A phenylalanine sits on a strand of the target, just past a short proline–serine loop, offering a binder an aromatic surface to rest against. Elsewhere in the site, hydrophobic strand residues mix with positively charged lysine and arginine side chains. The target is a GATA-type domain-containing protein from Acidobacteriota, or possibly one domain of it, and the binder is an 82-residue helical minibinder.

Target sequence: MAKSYYVGMELEAPCGRCKGETRHRIHTITDGTPERLICNSCGSVHKFRPERPAKPEAAPRAPRMATQAAPKPTASPSRFQELMIAEQAGAKAQPYSAAQRWDEGMWMDHPSFGLGRVQRRASRKVEVLFREGLKTLISA

Starting binder: SFLRFLRRIPAKDPEVAMSVIFSRFNEYMEYLRREEGRRITREEVEEVIRLAKRYLRRRFPGVPERILRLLEELMRESWLNQ

This is the structural model for those sequences.
């Protein structure tokens, strides 16, 4: 029986926000099939397309070691990428609203900027770390 | 220079547009400090506020006044606290 997906596993998939194929990390799995992926480049969360990987070739003999392509080396992940992965940003992110209170450590999904992590708050504004950098946004 | 705050705001509703405008305004204040060695002036802040409100009214004809007022308040607050 082939199955081999696990939470945190990296794979390449199309990212609509990045307009191309990027490395993704599997965020959720249902019945052995990935359901949601997080893009390692922009932090977007989107559904896995249920497409079989290249054939599970004949393995009528003893199961082989996993033969996934070599893991993509992460030579120098950005601070944003490290936090996004470590804190499971896709599962925690809430839609951005200026009417919502945002506090340090929360994740948002901003319609224009994508996933962002609140780094600090000052009165009615927050500094939010996005893939493209730190931005100041309105908070309740 | 002020008009660049309003170029291509990828937003479908006035609240998101407000958040992008506010973000760009803070970036502009930082640009002036870092690259021109100065702070934004009161006249400039009032001009940016006027242009931003005009933009939101034209693009989102029904924009709630509370959104315009909030943006205005926050831009002035950011200017005073820079």
């Amino acid at each position: 029986m082939a199955k081999s997906y696990y939470v945190g596993m990296e794979l390449e998939a199309p990212c609509g926000r990045c307009k191309g194929e990027t490395r993704h990390r599997i965020h959720t799995i249902t019945d052995g099939t990935p359901e949601r992926l997080i893009c390692n480049s922009c932090g977007s969360v989107h559904k896995f397309r249920p497409e079989r990987p290249a054939k599970p070739e004949a393995a009528p003999r003893a199961p082989r070691m996993a033969t996934q392509a070599a893991p993509k080396p992460t030579a120098s992940p950005s601070r944003f990428q490290e936090l996004m992965i470590a804190e499971q940003a896709g599962a925690k992110a809430q839609p951005y609203s200026a009417a919502q209170r945002w506090d340090e450590g929360m994740w948002m999904d901003h319609p224009s900027f994508g996933l962002g992590r609140v780094q600090r708050r000052a009165s009615r504004k927050v500094e939010v770390l996005f893939r493209e950098g730190l931005k100041t946004l309105i908070s309740a | 220079s002020f008009l660049r705050f309003l170029r291509r705001i990828p937003a479908k509703d006035p609240e998101v547009a407000m958040s992008v405008i506010f973000s760009r305004f803070n970036e502009y204040m930082e640009y002036l400090r870092r690259e021109e060695g100065r702070r934004i002036t009161r006249e400039e802040v009032e001009e940016v506020i006027r242009l931003a409100k005009r933009y939101l009214r034209r693009r989102f004809p029904g924009v709630p006044e509370r959104i315009l007022r909030l943006l205005e308040e926050l831009m002035r607050e950011s200017w005073l606290n820079q």

Every structure and outcome here is a computational prediction, and none comes from an assay.

At the start, the binder's helix 2 supplies most of the interface, running past the target's Tyr96, Pro111 and Phe113 and the strand from Lys135 to Ile138. Helix 4 meets target Arg124 and Lys125. Each candidate is made from the best design so far, called the template, and compared with it. All substitutions are in the binder.

## Candidate 1: position 23

After Ser23 to Ala, the binder is predicted to bind more tightly. On helix 2, the serine only grazes target Phe113, Lys135, Thr136 and Leu137, whereas alanine settles against the Phe113 ring. A methyl group probably suits that aromatic surface better than a hydroxyl does, and alanine also favors helices. This candidate becomes the template.

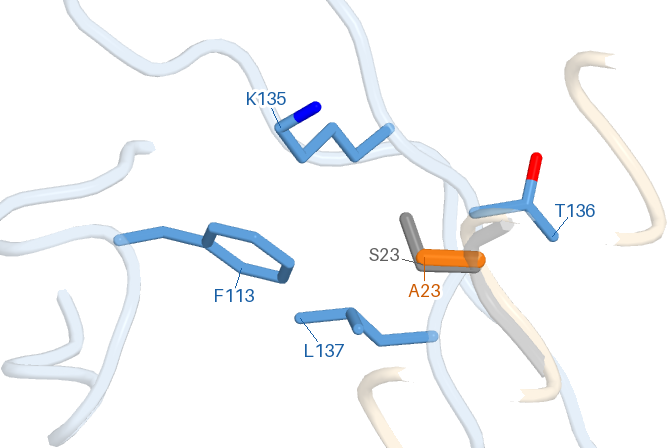
Ser23 to Ala, with the old side chain in gray, the new one in orange, and target Phe113, Lys135, Thr136 and Leu137 in blue. These views use one predicted model apiece and draw its polar contacts as dashes; the discussion ignores those that don't recur across predictions.

## Candidate 2: position 15

For this binder, Glu15 to His is predicted to hinder binding severely. The glutamate, on helix 2, rests against target Ala98, while histidine finds no lasting partner. A compact ring may be unable to follow the path of the flexible acidic chain. Glu15 stays.

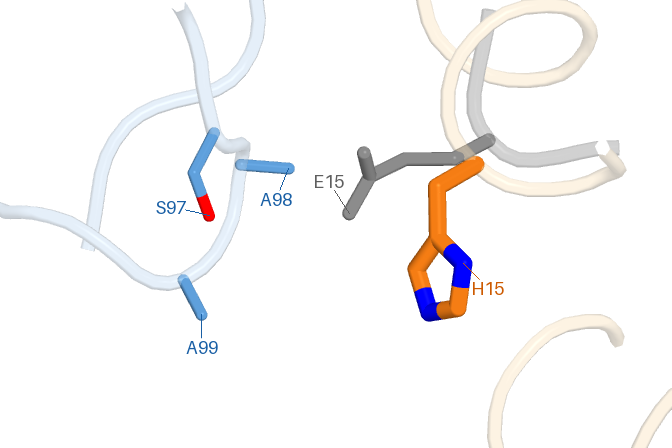
Glu15 to His beside target Ser97, Ala98 and Ala99.

## Candidate 3: position 15 again

In the Glu15 to Tyr variant, modelled recognition of the target is far poorer. Tyrosine keeps the contact with target Ala98, so contacts alone do not explain the drop. Together with the histidine result, it suggests that glutamate's charge or slim shape matters here. The template is unchanged.

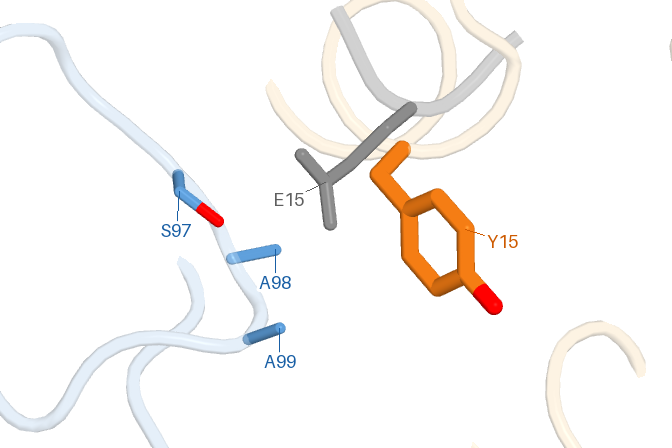
Glu15 to Tyr beside target Ser97, Ala98 and Ala99.

## Candidate 4: positions 4 and 16

Following Arg4 to Tyr and Val16 to Ile, the complex shows improved predicted binding. On helix 1, Arg4 has no stable partner, but tyrosine reaches target Val7. On helix 2, isoleucine keeps valine's contact with target Pro111 while offering a little more hydrocarbon. Binder Tyr31 also comes to lie against target Arg36.

Added nonpolar contact is a plausible cause, though neither substitution can take the credit alone. Both are carried forward.

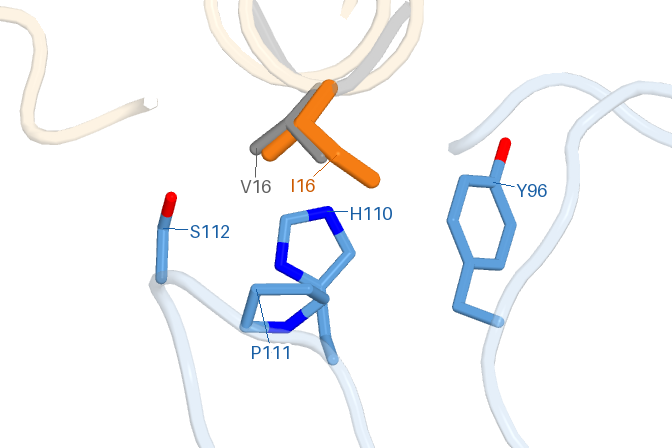
Val16 to Ile among target Tyr96, His110, Pro111 and Ser112.

## Candidate 5: position 10

The binder with Pro10 to Arg is a weaker predicted hit than the template. Pro10 lies in a loop and makes a backbone hydrogen bond to target Ser112. Arginine holds no steady contact, the binder shifts, and its Tyr31 leaves target Arg36. Proline's rigidity may keep the loop placed for that bond, and it is retained.

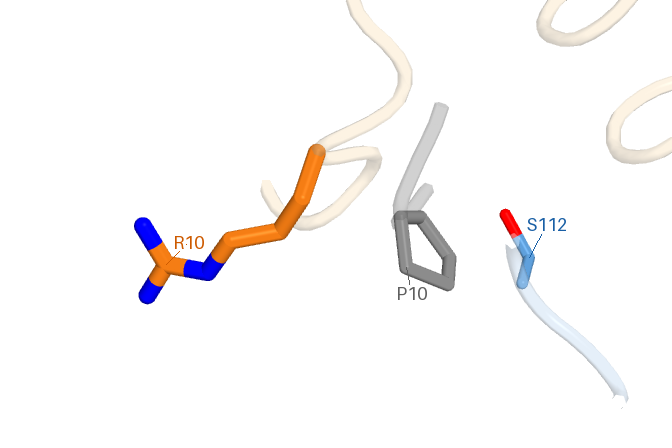
Pro10 to Arg near target Ser112.

## Candidate 6: positions 20 and 74

After Val20 to Tyr and Leu74 to Gln, the binder is expected to bind about as before. Tyrosine keeps valine's contact with target Phe113 and adds Ser112. On helix 4, glutamine stays against target Ile138 but trades leucine's contact with Arg124 for a hydrogen bond to Lys125.

The binder moves, bringing its Phe5 onto target Ile38 and its Tyr31 onto target His27. However, its Arg24 nears the similarly charged target Lys135, its Glu73 loses a salt bridge to target Arg124, and its Ser78 loses a hydrogen bond to target Lys125. Gains and losses seem to cancel, and neither substitution is kept.

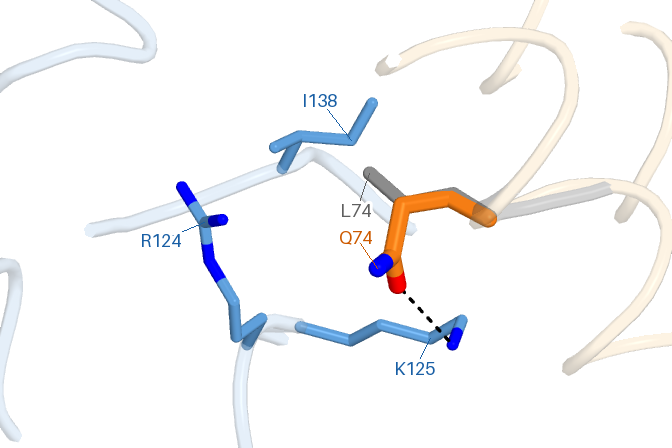
Leu74 to Gln with target Arg124, Lys125 and Ile138.

## Candidate 7: positions 16 and 78

For this binder, Ile16 to Phe with Ser78 to Lys greatly hinders predicted binding. In the template, Ile16 touches target Pro111 and Ser78 hydrogen-bonds to target Lys125. The candidate cannot be placed reliably, so its contacts are unknown. Phenylalanine might crowd the target loop, or the new lysine might repel Lys125. Both are dropped.

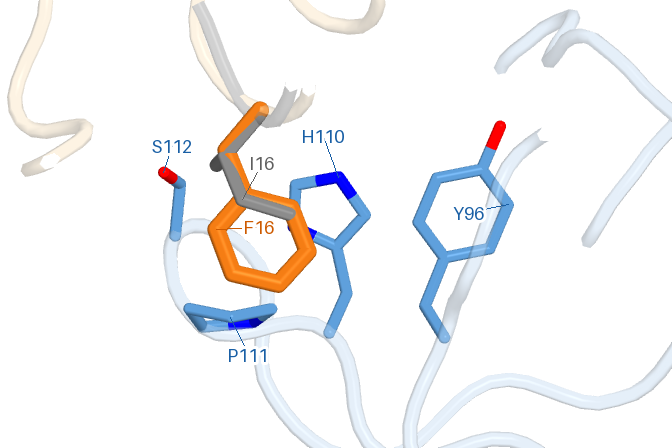
Ile16 to Phe, overlaid on the template's pose, with target Tyr96, His110, Pro111 and Ser112.

## Candidate 8: positions 16 and 77

In the variant with Ile16 to Asp and Glu77 to Gln, computed recognition is much poorer. Aspartate still touches target Pro111 and adds a hydrogen bond to Ser112, but that may not repay the cost of drawing a charge out of water. On helix 4, Glu77's salt bridge to target Arg124 dwindles to a glancing contact with neutral glutamine. Either change could be responsible, and the template stands.

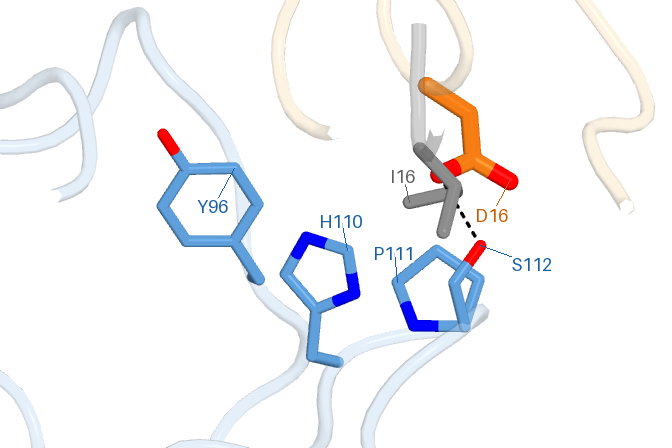
Ile16 to Asp among target Tyr96, His110, Pro111 and Ser112.

## Candidate 9: positions 18 and 77

Following Met18 to Leu and Glu77 to Asn, the complex shows sharply impaired predicted binding. Leucine preserves methionine's contact with target Ile138, but asparagine gives up the salt bridge to target Arg124. The binder shifts, parting its Leu74 from target Arg124 and its Tyr31 from target Arg36.

Losing Glu77 again accompanies a large drop, which implicates its charge without isolating it. Neither substitution is adopted.

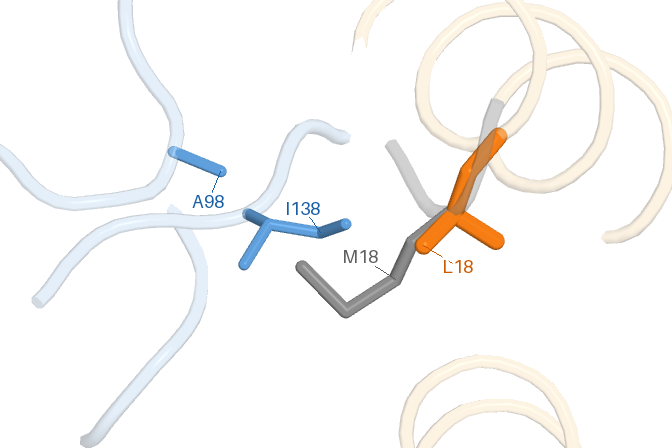
Met18 to Leu with target Ala98 and Ile138.

## Candidate 10: positions 20 and 35

The binder with Val20 to Gln and Glu35 to Ala is a far weaker predicted hit than the template. Both positions lie on helix 2, where Val20 leans on target Phe113 and Glu35 forms a salt bridge with target Arg36. No trustworthy arrangement emerges for the candidate. A polar amide beside the ring and the removal of a charge pair are both possible causes, and the pair is set aside.

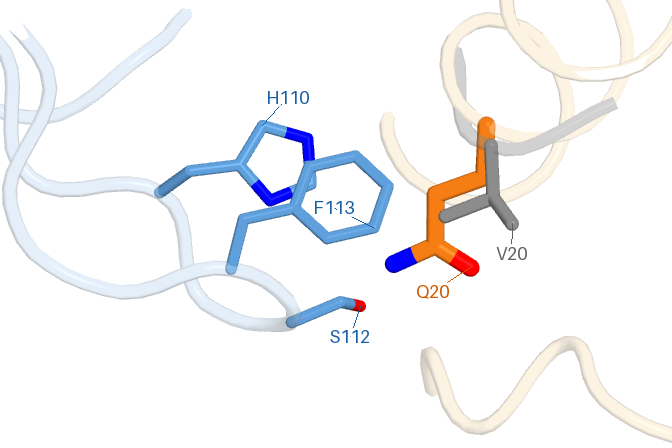
Val20 to Gln, overlaid on the template's pose, with target His110, Ser112 and Phe113.

## Candidate 11: positions 19 and 22

After Ser19 to Val and Phe22 to Ala, the binder is predicted to bind far more loosely. Ser19 touches target Tyr96 and hydrogen-bonds to His110, while Phe22 spreads across target Lys125, Thr136, Leu137 and Ile138. The new binding mode is too uncertain to read, but valine lacks the hydroxyl and alanine lacks the ring, so the middle of helix 2 probably loses much of its grip. Both original residues stay.

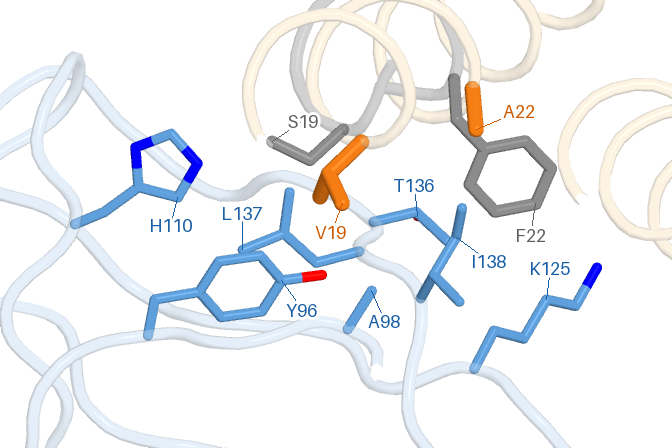
Ser19 to Val and Phe22 to Ala, overlaid on the template's pose, with target Tyr96, Ala98, His110, Lys125, Thr136, Leu137 and Ile138.

## Candidate 12: positions 26 and 46

For this binder, Asn26 to His with Glu46 to Arg helps predicted binding. Histidine, on helix 2, keeps asparagine's contact with target Thr136 and adds a hydrogen bond to Lys125. The binder repositions, and its Ala23 forms a backbone-to-backbone hydrogen bond with target Thr136. Less favorably, its Arg24 approaches target Arg25 and its Tyr31 leaves target Arg36.

Position 46, on helix 3, has no lasting target contact before or after. Histidine is thus the more visible explanation, but an indirect effect of the charge reversal remains possible. Both enter the template.

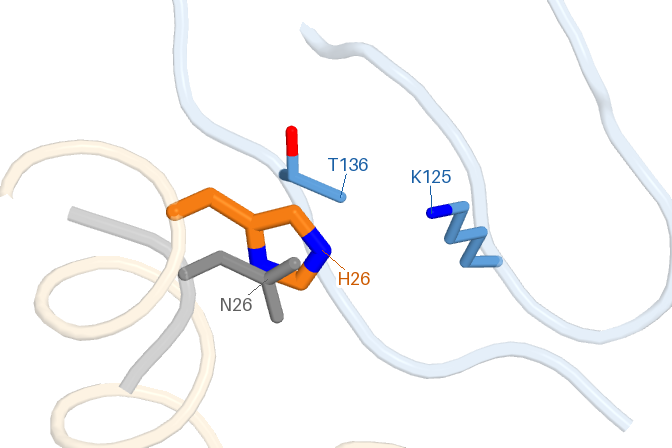
Asn26 to His beside target Lys125 and Thr136.

## Candidate 13: position 18

In the Met18 to Tyr variant, predicted recognition is far poorer. Tyrosine retains the contact with target Ile138 and also reaches Ala98, yet the binder shifts and its Ala23 loses the backbone bond to target Thr136. The rigid ring may push helix 2 out of place where flexible methionine adapts. Met18 remains.

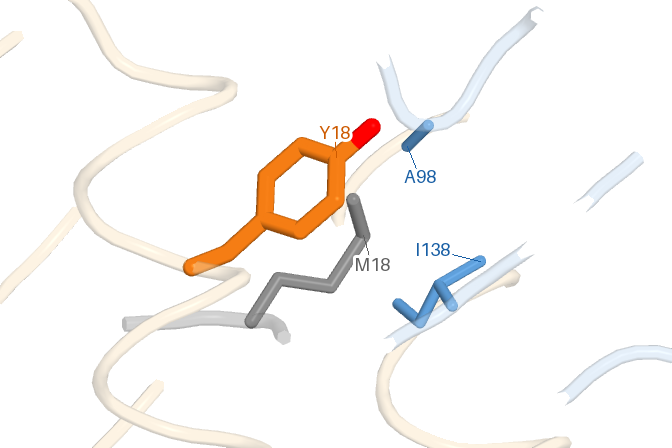
Met18 to Tyr with target Ala98 and Ile138.

## Candidate 14: position 4

Following Tyr4 to Phe, the complex shows essentially unchanged computed binding. In the current template, Tyr4 only brushes target Gly8, and phenylalanine makes no persistent contact. The hydroxyl appears to matter little at this fringe of the interface. The template keeps tyrosine.

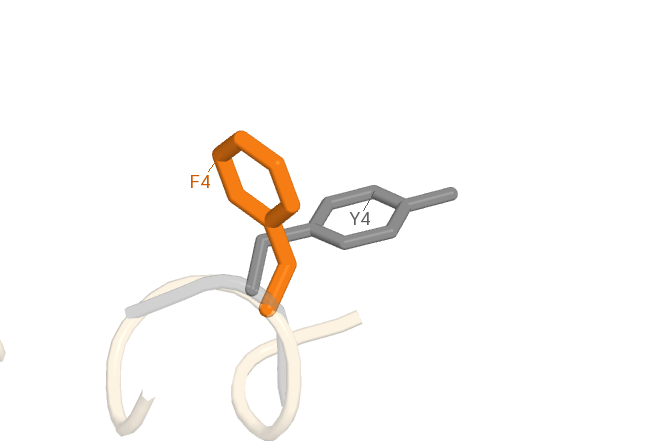
Tyr4 to Phe, with no target residue close enough to draw.

## Candidate 15: positions 15 and 73

The binder with Glu15 to Phe and Glu73 to Gln is a weaker predicted hit than the template. Phenylalanine loses the contact with target Ala98, and glutamine merely skims target Arg124 where Glu73 makes a salt bridge. As the binder moves, its His26 loses the bond to target Lys125, although its Arg24 also draws away from target Arg25.

The result fits the earlier trouble with rings at position 15, but the effects cannot be separated. Both glutamates stay.

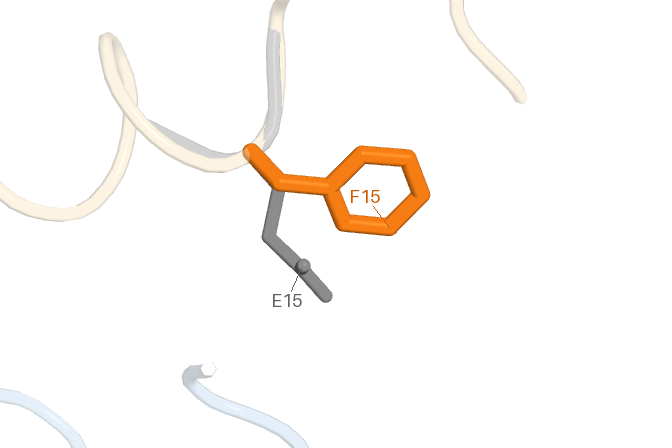
Glu15 to Phe, with no target residue near enough to show.

## Candidate 16: position 74

After Leu74 to Ser, the binder is expected to bind much as before. Serine still touches target Ile138 but no longer Arg124, which also loses its salt bridge with binder Glu73. Meanwhile, binder Ala23 meets target Lys135 and binder Leu70 meets target Ile138, perhaps making up the difference. Leucine stays in the template.

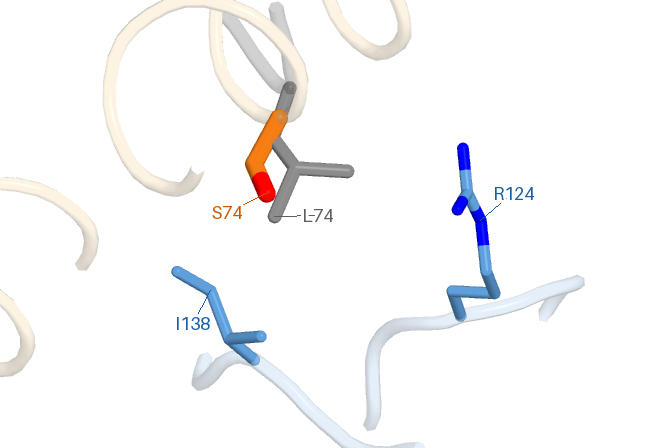
Leu74 to Ser with target Arg124 and Ile138.

## Candidate 17: position 20

For this binder, Val20 to Asn hinders predicted binding. Asparagine stays against target Phe113 and adds hydrogen bonds to His110 and Ser112. Binder Pro10 gains packing against target Ser112, and binder Ile16 against target Tyr96. However, binder Ser19 switches its hydrogen bond from target His110 to Tyr96, and binder Ala23 leaves target Phe113.

The new bonds apparently do not pay for disturbing the neighbors and placing an amide against the ring. Valine is kept.

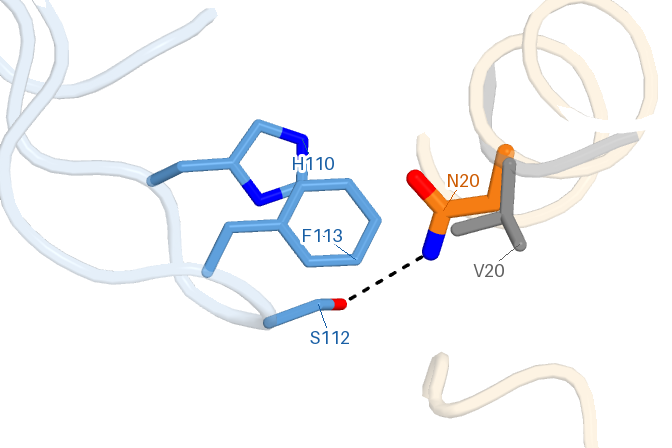
Val20 to Asn with target His110, Ser112 and Phe113.

## What the target wants

The best design is candidate 12, which carries Arg4 to Tyr, Val16 to Ile, Ser23 to Ala, Asn26 to His and Glu46 to Arg. It is predicted to bind far better than the starting binder, through a confidently modelled interface.

Final binder: SFLYFLRRIPAKDPEIAMSVIFARFHEYMEYLRREEGRRITREEVREVIRLAKRYLRRRFPGVPERILRLLEELMRESWLNQ

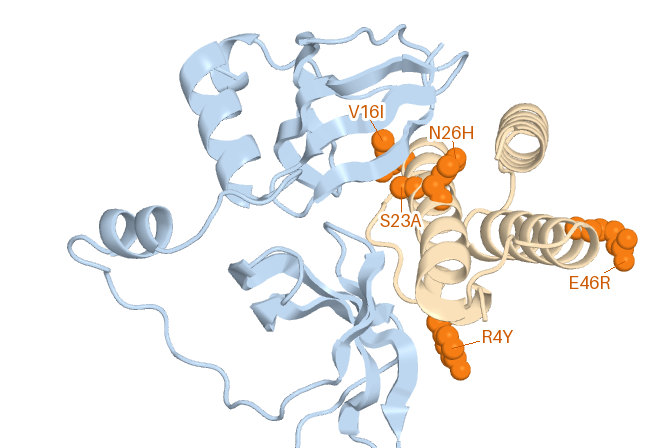
The final complex, with the target in pale blue, the binder in pale orange, and side chains that differ from the start as orange spheres.

The predictions favor a largely nonpolar face on binder helix 2: Ile16 against target Pro111, Val20 and Ala23 against target Phe113, flexible Met18 against target Ile138, and aromatic Phe22 across the strand that carries it. Hydrogen bonds surround this core, from binder Ser19 to target His110, from binder His26 and Ser78 to target Lys125, and from the binder backbone at Pro10 and Ala23 to target Ser112 and Thr136, respectively.

They also favor acidic side chains facing the target's positive charges. Binder Glu77 and Glu73 pair with target Arg124, the Glu73 bridge looking the more dispensable, and the untested Glu27 pairs with target Arg25 and Lys135. Many of these preferences rest on paired substitutions, and the most direct evidence is at binder positions 10, 15, 18, 20 and 23.

Positions 4 and 74 appear tolerant. Elsewhere, the predictions argue against rings in place of Glu15 or Met18, amides at position 20, and giving up Pro10 or the charge of Glu77. On this target, they tend to disfavor a new contact that disrupts the core interactions of helix 2.